# Side-chain changes in a minibinder against a Myxococcota prolyl isomerase

A tryptophan, set among tyrosines and phenylalanines, distinguishes the binding site on this peptidyl-prolyl cis-trans isomerase from Myxococcota. All structures and binding effects described here came from computation, and none was measured.

Target sequence: MAATHTPSPAIEQRVAVAADGPRTAVDDTPSAAPPADAQYSESGLASIVLVPGRGTEQPGPGARIRAHYIGWTAADLAKFDSSYDRGEPIDFEAEHVIRGWGEIIGAMVVGERRRVWIPESLAYEGRPGMPAGMLIFDIELLAFEPPAAGG

Starting minibinder, 66 residues: NKELIKLYRKVKKGSSSEIIEKALIEKFGIKSEKAKEVYKIIKKKFDEKLPPGHFFFLKNLLKKLQ

Predicted starting complex, target first:
Amino acid sequence: MAATHTPSPAIEQRVAVAADGPRTAVDDTPSAAPPADAQYSESGLASIVLVPGRGTEQPGPGARIRAHYIGWTAADLAKFDSSYDRGEPIDFEAEHVIRGWGEIIGAMVVGERRRVWIPESLAYEGRPGMPAGMLIFDIELLAFEPPAAGG
Amino acid sequence: NKELIKLYRKVKKGSSSEIIEKALIEKFGIKSEKAKEVYKIIKKKFDEKLPPGHFFFLKNLLKKLQ
């Protein structure tokens, strides 16, 4: 009996990714505007999930966060920073960042990567020395801890 | 690049003014009589609650001072 090619089931599709590809999505320059399927919050943030996370637990108020990120200015899609390029994540308290970061991180779970479009009113609001206008971030949530028991 | 990242890490972890000033002088060519002033500018910015912009700020500040 001669071997024959049998096509895979019609509902199975896989996109192969090279084992050591240059980056897991860090090379994708975002669109300047959110896509049509973006999730919108009441504050005006728009976001899409790029990589789903694990579990259901989200950071609470005052949590200590560890994250990776890439940032672009929406006006010209220029990358202004990347923690991946520095070779290490950043650690911060959830309430000690720009408002858009605090909001979106509170909606994430560990392992999740989101792309977020942050209006200037939720970003640096024209603060000198900081990136201007609407900002776009990819944020990867690596870990969080509840706040330390304070006095 | 590597020296900037090392400086960023020192500032972020709260290294002393002596350590930061030494790096500014030895690695970035900041004059010793200005190192304390530059340290204070950096520390003030990093004490603000806006960490995703700190590396951007540090990079541009030091580029301007060269």
């Amino acid at each position: 009996m001669a071997a024959t090619h049998t096509p895979s089931p019609a509902i199975e599709q896989r996109v192969a990714v090279a084992a050591d590809g240059p980056r897991t999505a860090v090379d994708d320059t975002p669109s300047a505007a959110p896509p049509a399927d973006a999730q919108y919050s009441e504050s005006g943030l728009a976001s899409i999930v790029l990589v789903p996370g694990r579990g259901t637990e989200q950071p609470g108020p005052g949590a200590r966060i560890r994250a990776h990120y890439i940032g672009w200015t929406a006006a010209d899609l220029a990358k202004f920073d990347s923690s991946y390029d520095r070779g290490e994540p950043i650690d911060f308290e959830a309430e000690h960042v720009i408002r858009g970061w605090g909001e979106i991180i509170g909606a994430m779970v560990v392992g999740e990567r989101r792309r977020v479009w942050i209006p200037e009113s939720l970003a640096y609001e024209g603060r000198p020395g900081m990136p201007a206008g609407m900002l776009i971030f990819d944020i990867e949530l690596l870990a969080f801890e509840p706040p330390a028991a304070g006095g | 690049n590597k020296e900037l990242i090392k400086l960023y890490r020192k500032v972020k972890k709260g290294s002393s003014s002596e350590i930061i000033e030494k790096a500014l002088i030895e690695k970035f060519g900041i004059k010793s009589e200005k190192a304390k002033e530059v340290y204070k500018i950096i520390k003030k910015k990093f004490d603000e609650k806006l960490p995703p912009g700190h590396f951007f700020f540090l990079k541009n500040l030091l580029k301007k001072l060269q």

In the starting model, the binder's Pro52 rested against that tryptophan, the target's Trp101. The surrounding loop and helix 4 formed most of the interface, while helix 1 met the target's Arg86 and Glu88. Throughout, residues numbered 69 or higher belong to the target, and lower numbers to the binder. Each candidate was built from and compared with the baseline, the best design up to that point.

## I5P, R9M, E48Y and L50Q

Together, I5P and R9M in helix 1 and E48Y and L50Q in the loop were predicted to diminish binding. Met9 lacked arginine's salt bridge to the target's Glu88 and hydrogen bond to the Arg86 backbone. Pro5 still touched Arg86, although proline can disturb a helix. Tyr48 gained a hydrogen bond to Arg127, while Gln50 gave up packing against Ile98 and Arg127. No single change could be blamed.

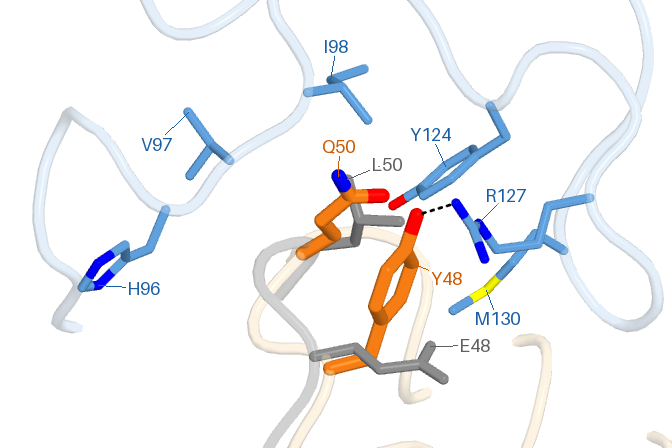
L50Q and E48Y near the target's Ile98, Tyr124 and Arg127, with old side chains gray, new ones orange and target residues blue. These views use one predicted model apiece and draw its polar contacts as dashes; the discussion ignores those that don't recur across predictions.

## G53A

G53A, at the start of helix 4, was predicted to diminish binding. Alanine kept the backbone hydrogen bond to the target's Tyr124 and added packing against Tyr124 and Pro131. The contacts did not explain the decline, though the methyl group may have crowded a tight spot.

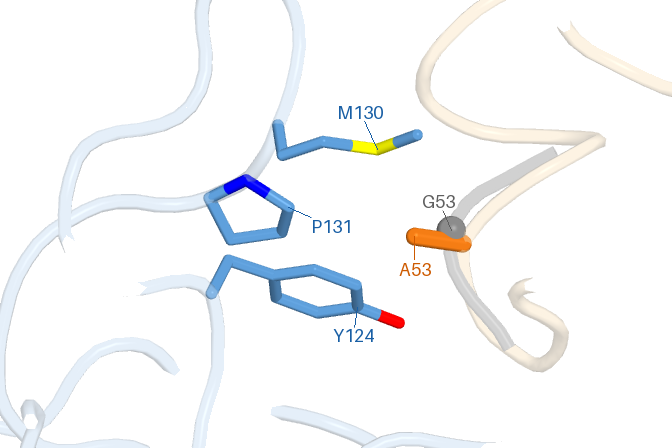
G53A beside the target's Tyr124, Met130 and Pro131.

## Y8S

Predicted binding diminished with Y8S in helix 1. Tyrosine had lain against the target's Arg86 and hydrogen-bonded to it, whereas serine made no lasting contact, probably being too short. The binder's Arg9 also lost its bond to the Arg86 backbone.

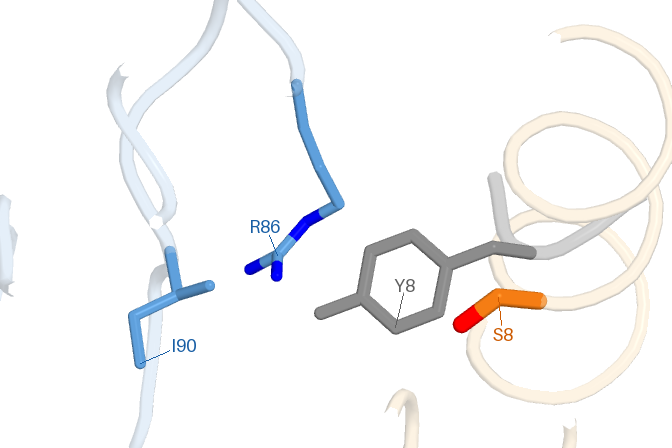
Y8S with the target's Arg86 and Ile90.

## K49Q

The loop change K49Q was predicted to boost binding and entered the baseline. Lysine had touched the target's His96, but glutamine lay against Arg127 and Met130. The binder's Pro51 gained a backbone hydrogen bond with Ile98, and Pro52 packed against the same residue. This reseating of the loop may have mattered more than the glutamine itself.

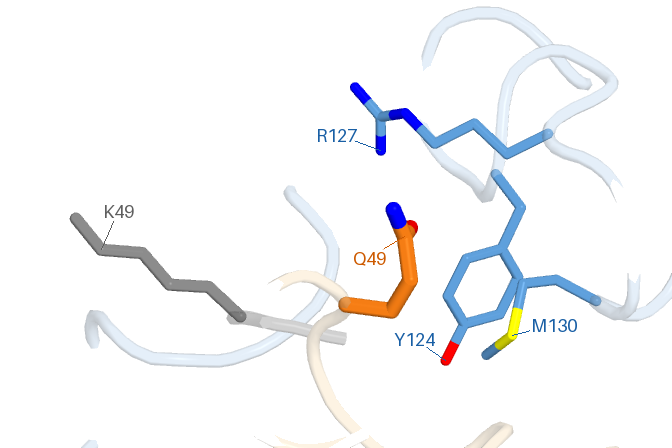
K49Q near the target's Tyr124, Arg127 and Met130, with the old binder laid onto the new pose.

## K59Q

K59Q in helix 4 was predicted to diminish binding. Lysine had donated a hydrogen bond to the backbone of the target's Phe80, which the shorter, neutral glutamine did not maintain. The loop's recent gains at Ile98 also disappeared.

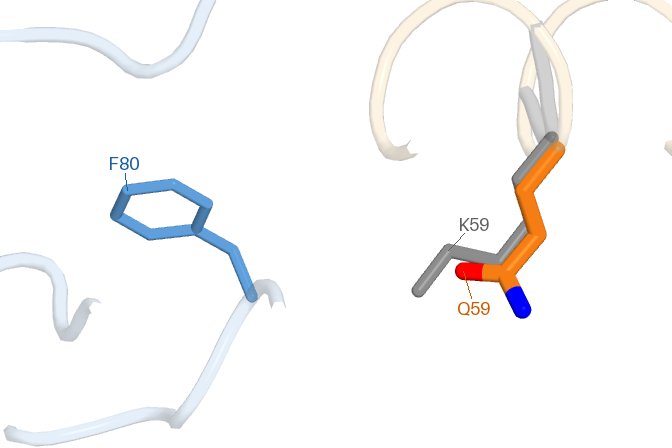
K59Q beside the target's Phe80.

## F56M

With F56M in helix 4, predicted binding diminished sharply. Methionine still reached the target's Phe80, Met130 and Pro131 but missed Gly129, and the binder's Pro51 lost its backbone bond with Ile98. A flat, rigid ring apparently filled this hydrophobic surface better than a flexible chain.

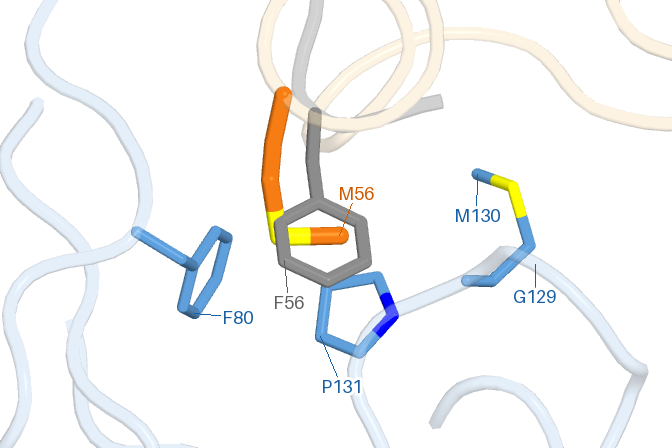
F56M among the target's Phe80, Gly129, Met130 and Pro131.

## P51I

P51I, in the loop, was predicted to boost binding and was carried forward. Isoleucine kept proline's contact with the target's Val97 and backbone bond with Ile98, and added packing against Phe92 and His96. It also formed a backbone hydrogen bond with His96. Unlike proline, isoleucine has a backbone NH to donate, so both backbone and side chain plausibly contributed.

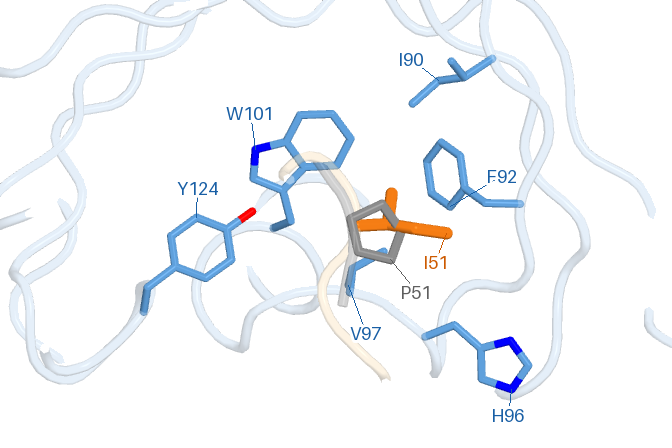
P51I with the target's Phe92, His96, Val97 and Trp101.

## K12Y, I51Q, P52Y and F55K

Combining K12Y in helix 1, I51Q and P52Y in the loop and F55K in helix 4 was predicted to diminish binding greatly. No reliable complex emerged. Lys12 had been peripheral, but Ile51 and Pro52 had occupied the target's aromatic pocket, and Phe55 had covered Asp81 and Arg86. Added polarity and bulk may have spoiled that fit.

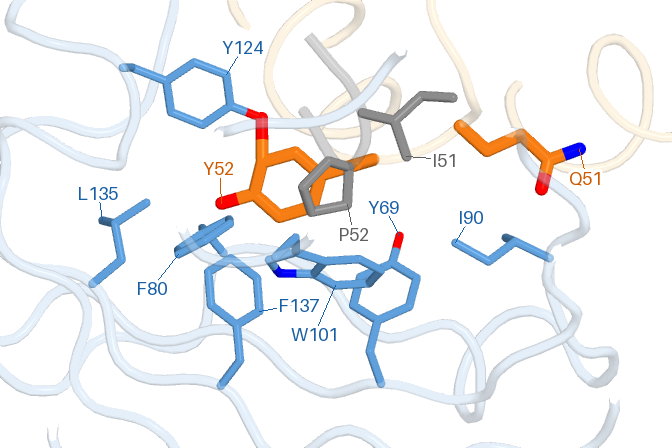
P52Y and I51Q near the target's Tyr69, Trp101 and Phe137.

## Q49E, I51K, F56K and F57Y

A large drop in predicted binding followed Q49E and I51K in the loop with F56K and F57Y in helix 4. The binder's placement was too uncertain to assign contacts. Gln49 had touched the target's His96, and Phe57 its Gly129 and Met130. The lysines were plausible causes, since each put a charge where a hydrophobic side chain had packed.

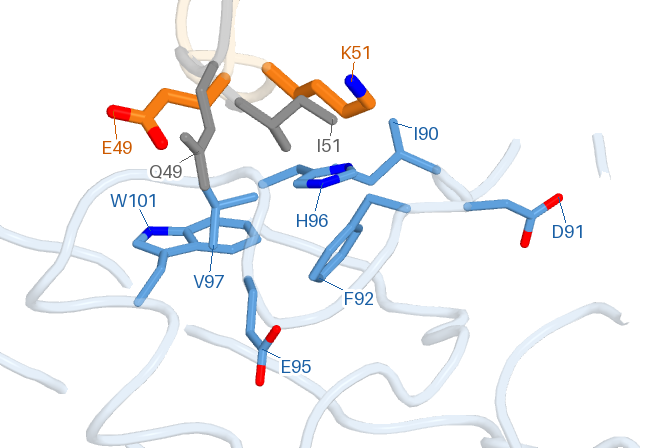
I51K and Q49E near the target's Phe92, His96 and Val97.

## Y8I, K12L, K45S and F56K

Y8I and K12L in helix 1, K45S in helix 3 and F56K in helix 4 were jointly predicted to diminish binding severely. Ile8 lost the target's Arg86, Ser45 lost Met130, and position 12 remained marginal. Lys56 retained only Met130 from the patch that phenylalanine had covered. This agreed with F56M, although the changes were not separated.

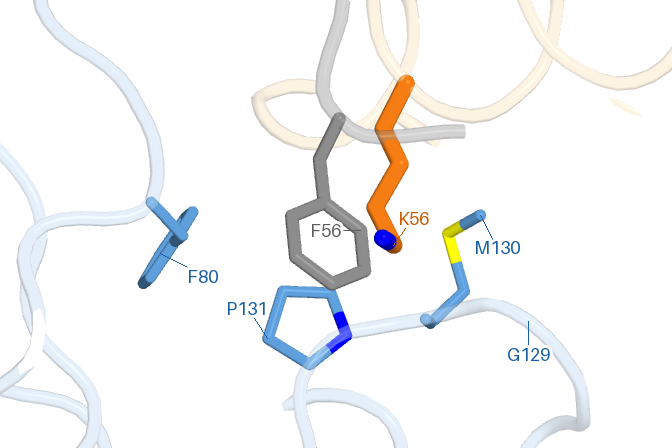
F56K with the target's Phe80, Gly129, Met130 and Pro131.

## L50D

The loop change L50D left predicted binding essentially unchanged and was not adopted. Aspartate kept the backbone bond and packing with the target's Tyr124, lost Met130 and formed a salt bridge with Arg127. The charge pair may have offset the lost hydrophobic contact.

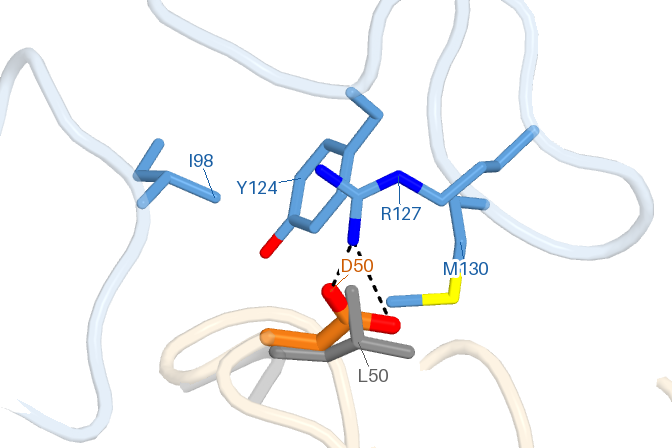
L50D beside the target's Tyr124, Arg127 and Met130.

## R9N, L50D, I51S and F56R

R9N in helix 1, L50D and I51S in the loop and F56R in helix 4 were predicted to diminish binding markedly. The model settled on no dependable arrangement. Because L50D alone had been neutral, suspicion fell on the others, which removed the charge paired with the target's Glu88 and the hydrophobic groups facing Phe92 and Phe80.

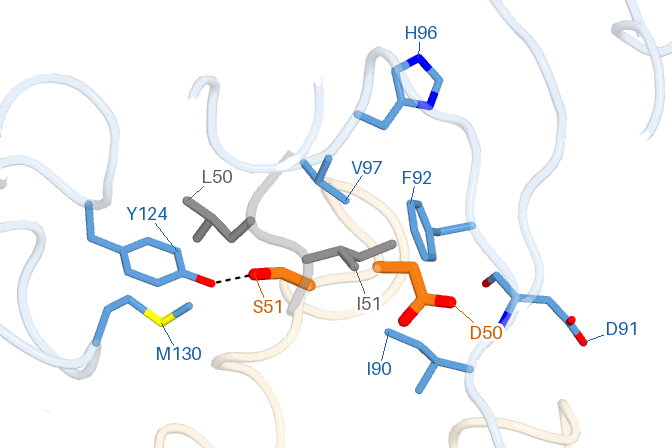
I51S and L50D near the target's Phe92, His96, Val97 and Tyr124.

## V11L, V38I, Q49K and L50I

The candidate with V11L in helix 1, V38I in helix 3 and Q49K and L50I in the loop was predicted to boost binding and became the baseline. Positions 11 and 38 had no persistent target contact before or after. The restored Lys49 touched the target's His96, as glutamine had. Ile50 kept leucine's interactions with Tyr124 and Met130 but left Arg127. The contacts did not account for the gain, which might reflect better packing within the binder.

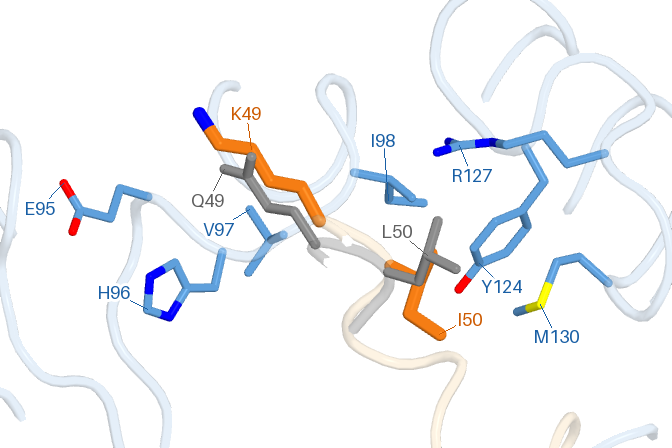
L50I and Q49K near the target's His96, Tyr124, Arg127 and Met130.

## E48H

E48H, in the loop, was predicted to diminish binding. Glutamate had only grazed the target's His96 and Arg127, and histidine held no contact. Such slight contacts explained little, but a longer-range attraction to the positive Arg127 may have been lost.

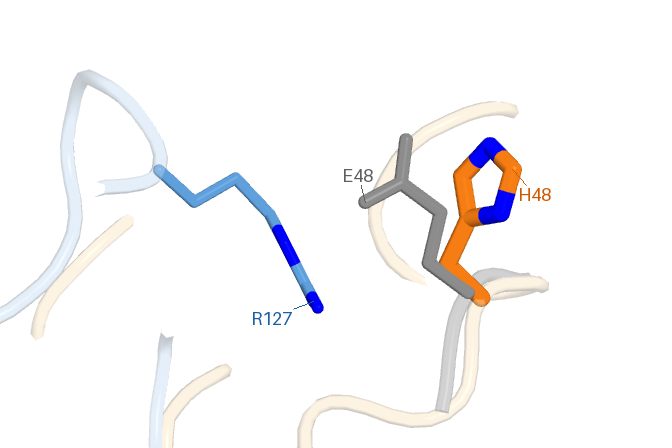
E48H with the target's Arg127.

## K49A, P52A, F55L and F56L

Predicted binding diminished steeply with K49A and P52A in the loop and F55L and F56L in helix 4. No trustworthy binding geometry was found. Every change shrank a contacting side chain, including those against the target's Trp101, Arg86 and Phe80. Hydrophobic character without the original shapes appeared insufficient.

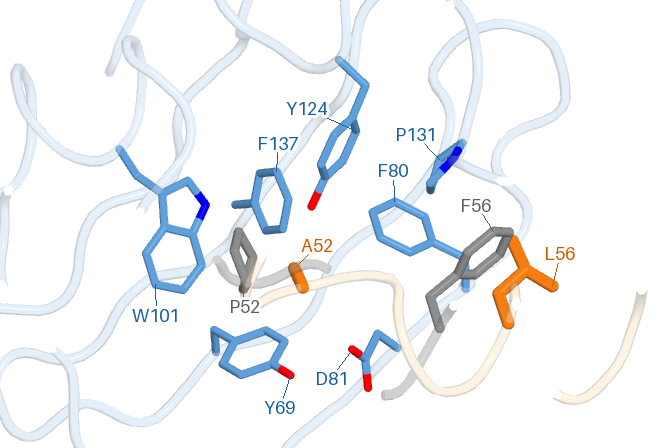
P52A and F56L near the target's Tyr69, Phe80, Trp101 and Phe137.

## E48L, K49Y, I50Q and F55Q

The loop changes E48L, K49Y and I50Q, with F55Q in helix 4, were predicted to diminish binding substantially. The loop rearranged: Tyr49 moved to the target's Ile98, Tyr124 and Arg127, while Gln50 left Tyr124 to hydrogen-bond with His96, and the binder's Ile51 lost its hold on His96. Leu48 made no stable contact, and Gln55 traded packing against Asp81 and Arg86 for a hydrogen bond to Arg86. The new polar contacts seemed a poor exchange.

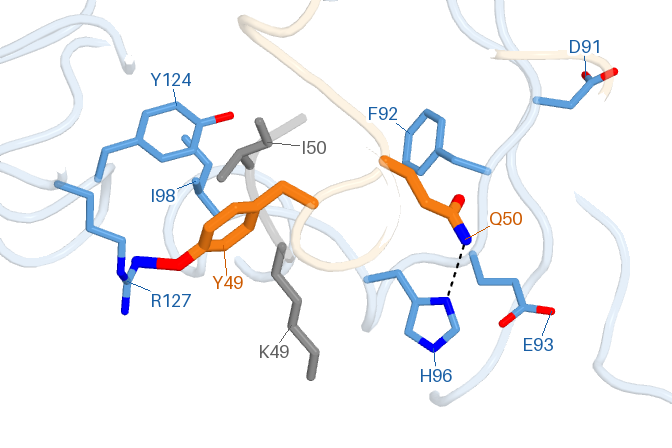
I50Q and K49Y near the target's His96, Ile98, Tyr124 and Arg127, with the old binder laid onto the new pose.

## P52V

On its own, the loop change P52V was predicted to diminish binding. Valine still touched the target's Tyr69, Trp101 and Phe137 but lost Ile98, and its backbone bond switched from Tyr69 to Tyr124. The binder's Ile50 and Ile51 lost their backbone bonds with Tyr124 and Ile98, respectively. Proline's ring probably held the loop in register.

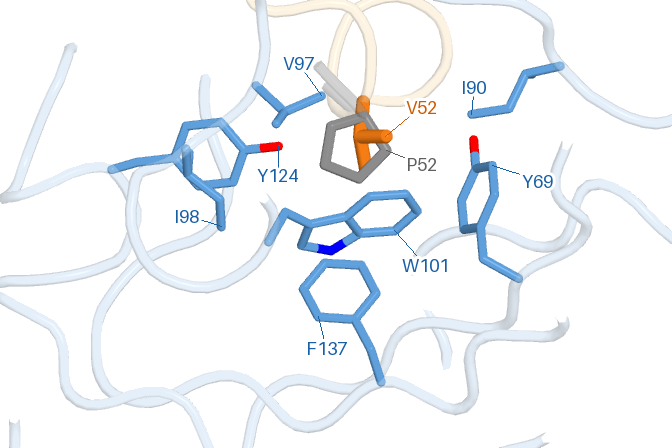
P52V among the target's Tyr69, Ile98, Trp101 and Phe137.

## I5L, K49E, I50Y and F56K

I5L in helix 1, K49E and I50Y in the loop and F56K in helix 4 were predicted to diminish binding heavily. The complex could not be modelled with confidence. The first three altered residues that had met the target's Arg86, His96 and Tyr124, and the last again put a charge in place of the ring facing Phe80. Their individual effects remained unresolved.

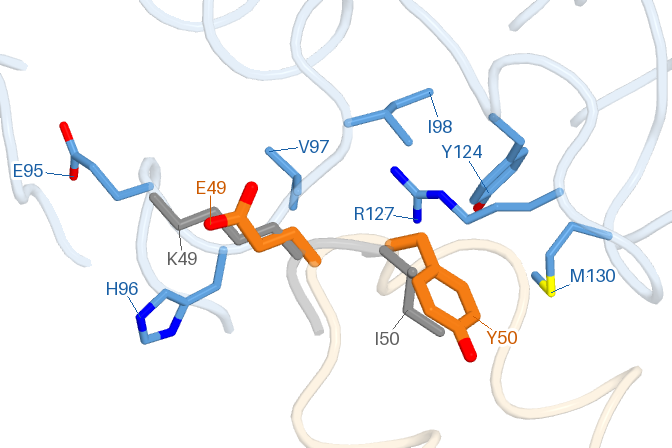
I50Y and K49E near the target's His96, Tyr124, Arg127 and Met130.

## The final design and what the target favors

The best design overall carried V11L, V38I, L50I and P51I, with position 49 back at lysine. It was predicted to bind far better than the start, through a confidently modelled interface.

Final sequence: NKELIKLYRKLKKGSSSEIIEKALIEKFGIKSEKAKEIYKIIKKKFDEKIIPGHFFFLKNLLKKLQ

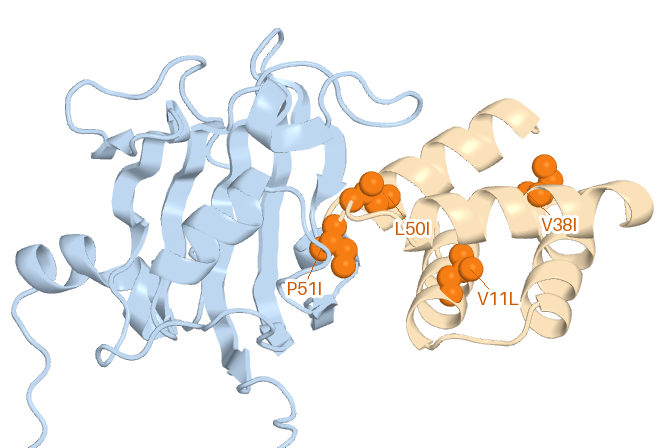
The final complex, with the target pale blue, the binder pale orange and side chains that differ from the start as orange spheres.

The predictions favored a binder anchored by its loop and helix 4. Position 51 suited isoleucine, packing against the target's Phe92 and Val97 while its backbone paired with His96 and Ile98. Position 52 preferred proline against Trp101, and position 53 glycine beside Tyr124. Position 56 called for phenylalanine across Phe80 and Gly129 to Pro131, as every candidate replacing it fared far worse. Phe55 covered Asp81 and Arg86, but was never changed alone.

At the edges, the predictions favored Tyr8 against the target's Arg86, Lys59 reaching the Phe80 backbone and glutamate over histidine at 48. Arg9 paired with Glu88, though its contribution was not isolated. Positions 49 and 50 were more accommodating, accepting lysine or glutamine and leucine, isoleucine or aspartate, respectively. The changes to avoid, on these predictions, were polar or charged side chains at 51, 55 and 56, added bulk at 53, and any that disrupted the loop's backbone hydrogen bonds.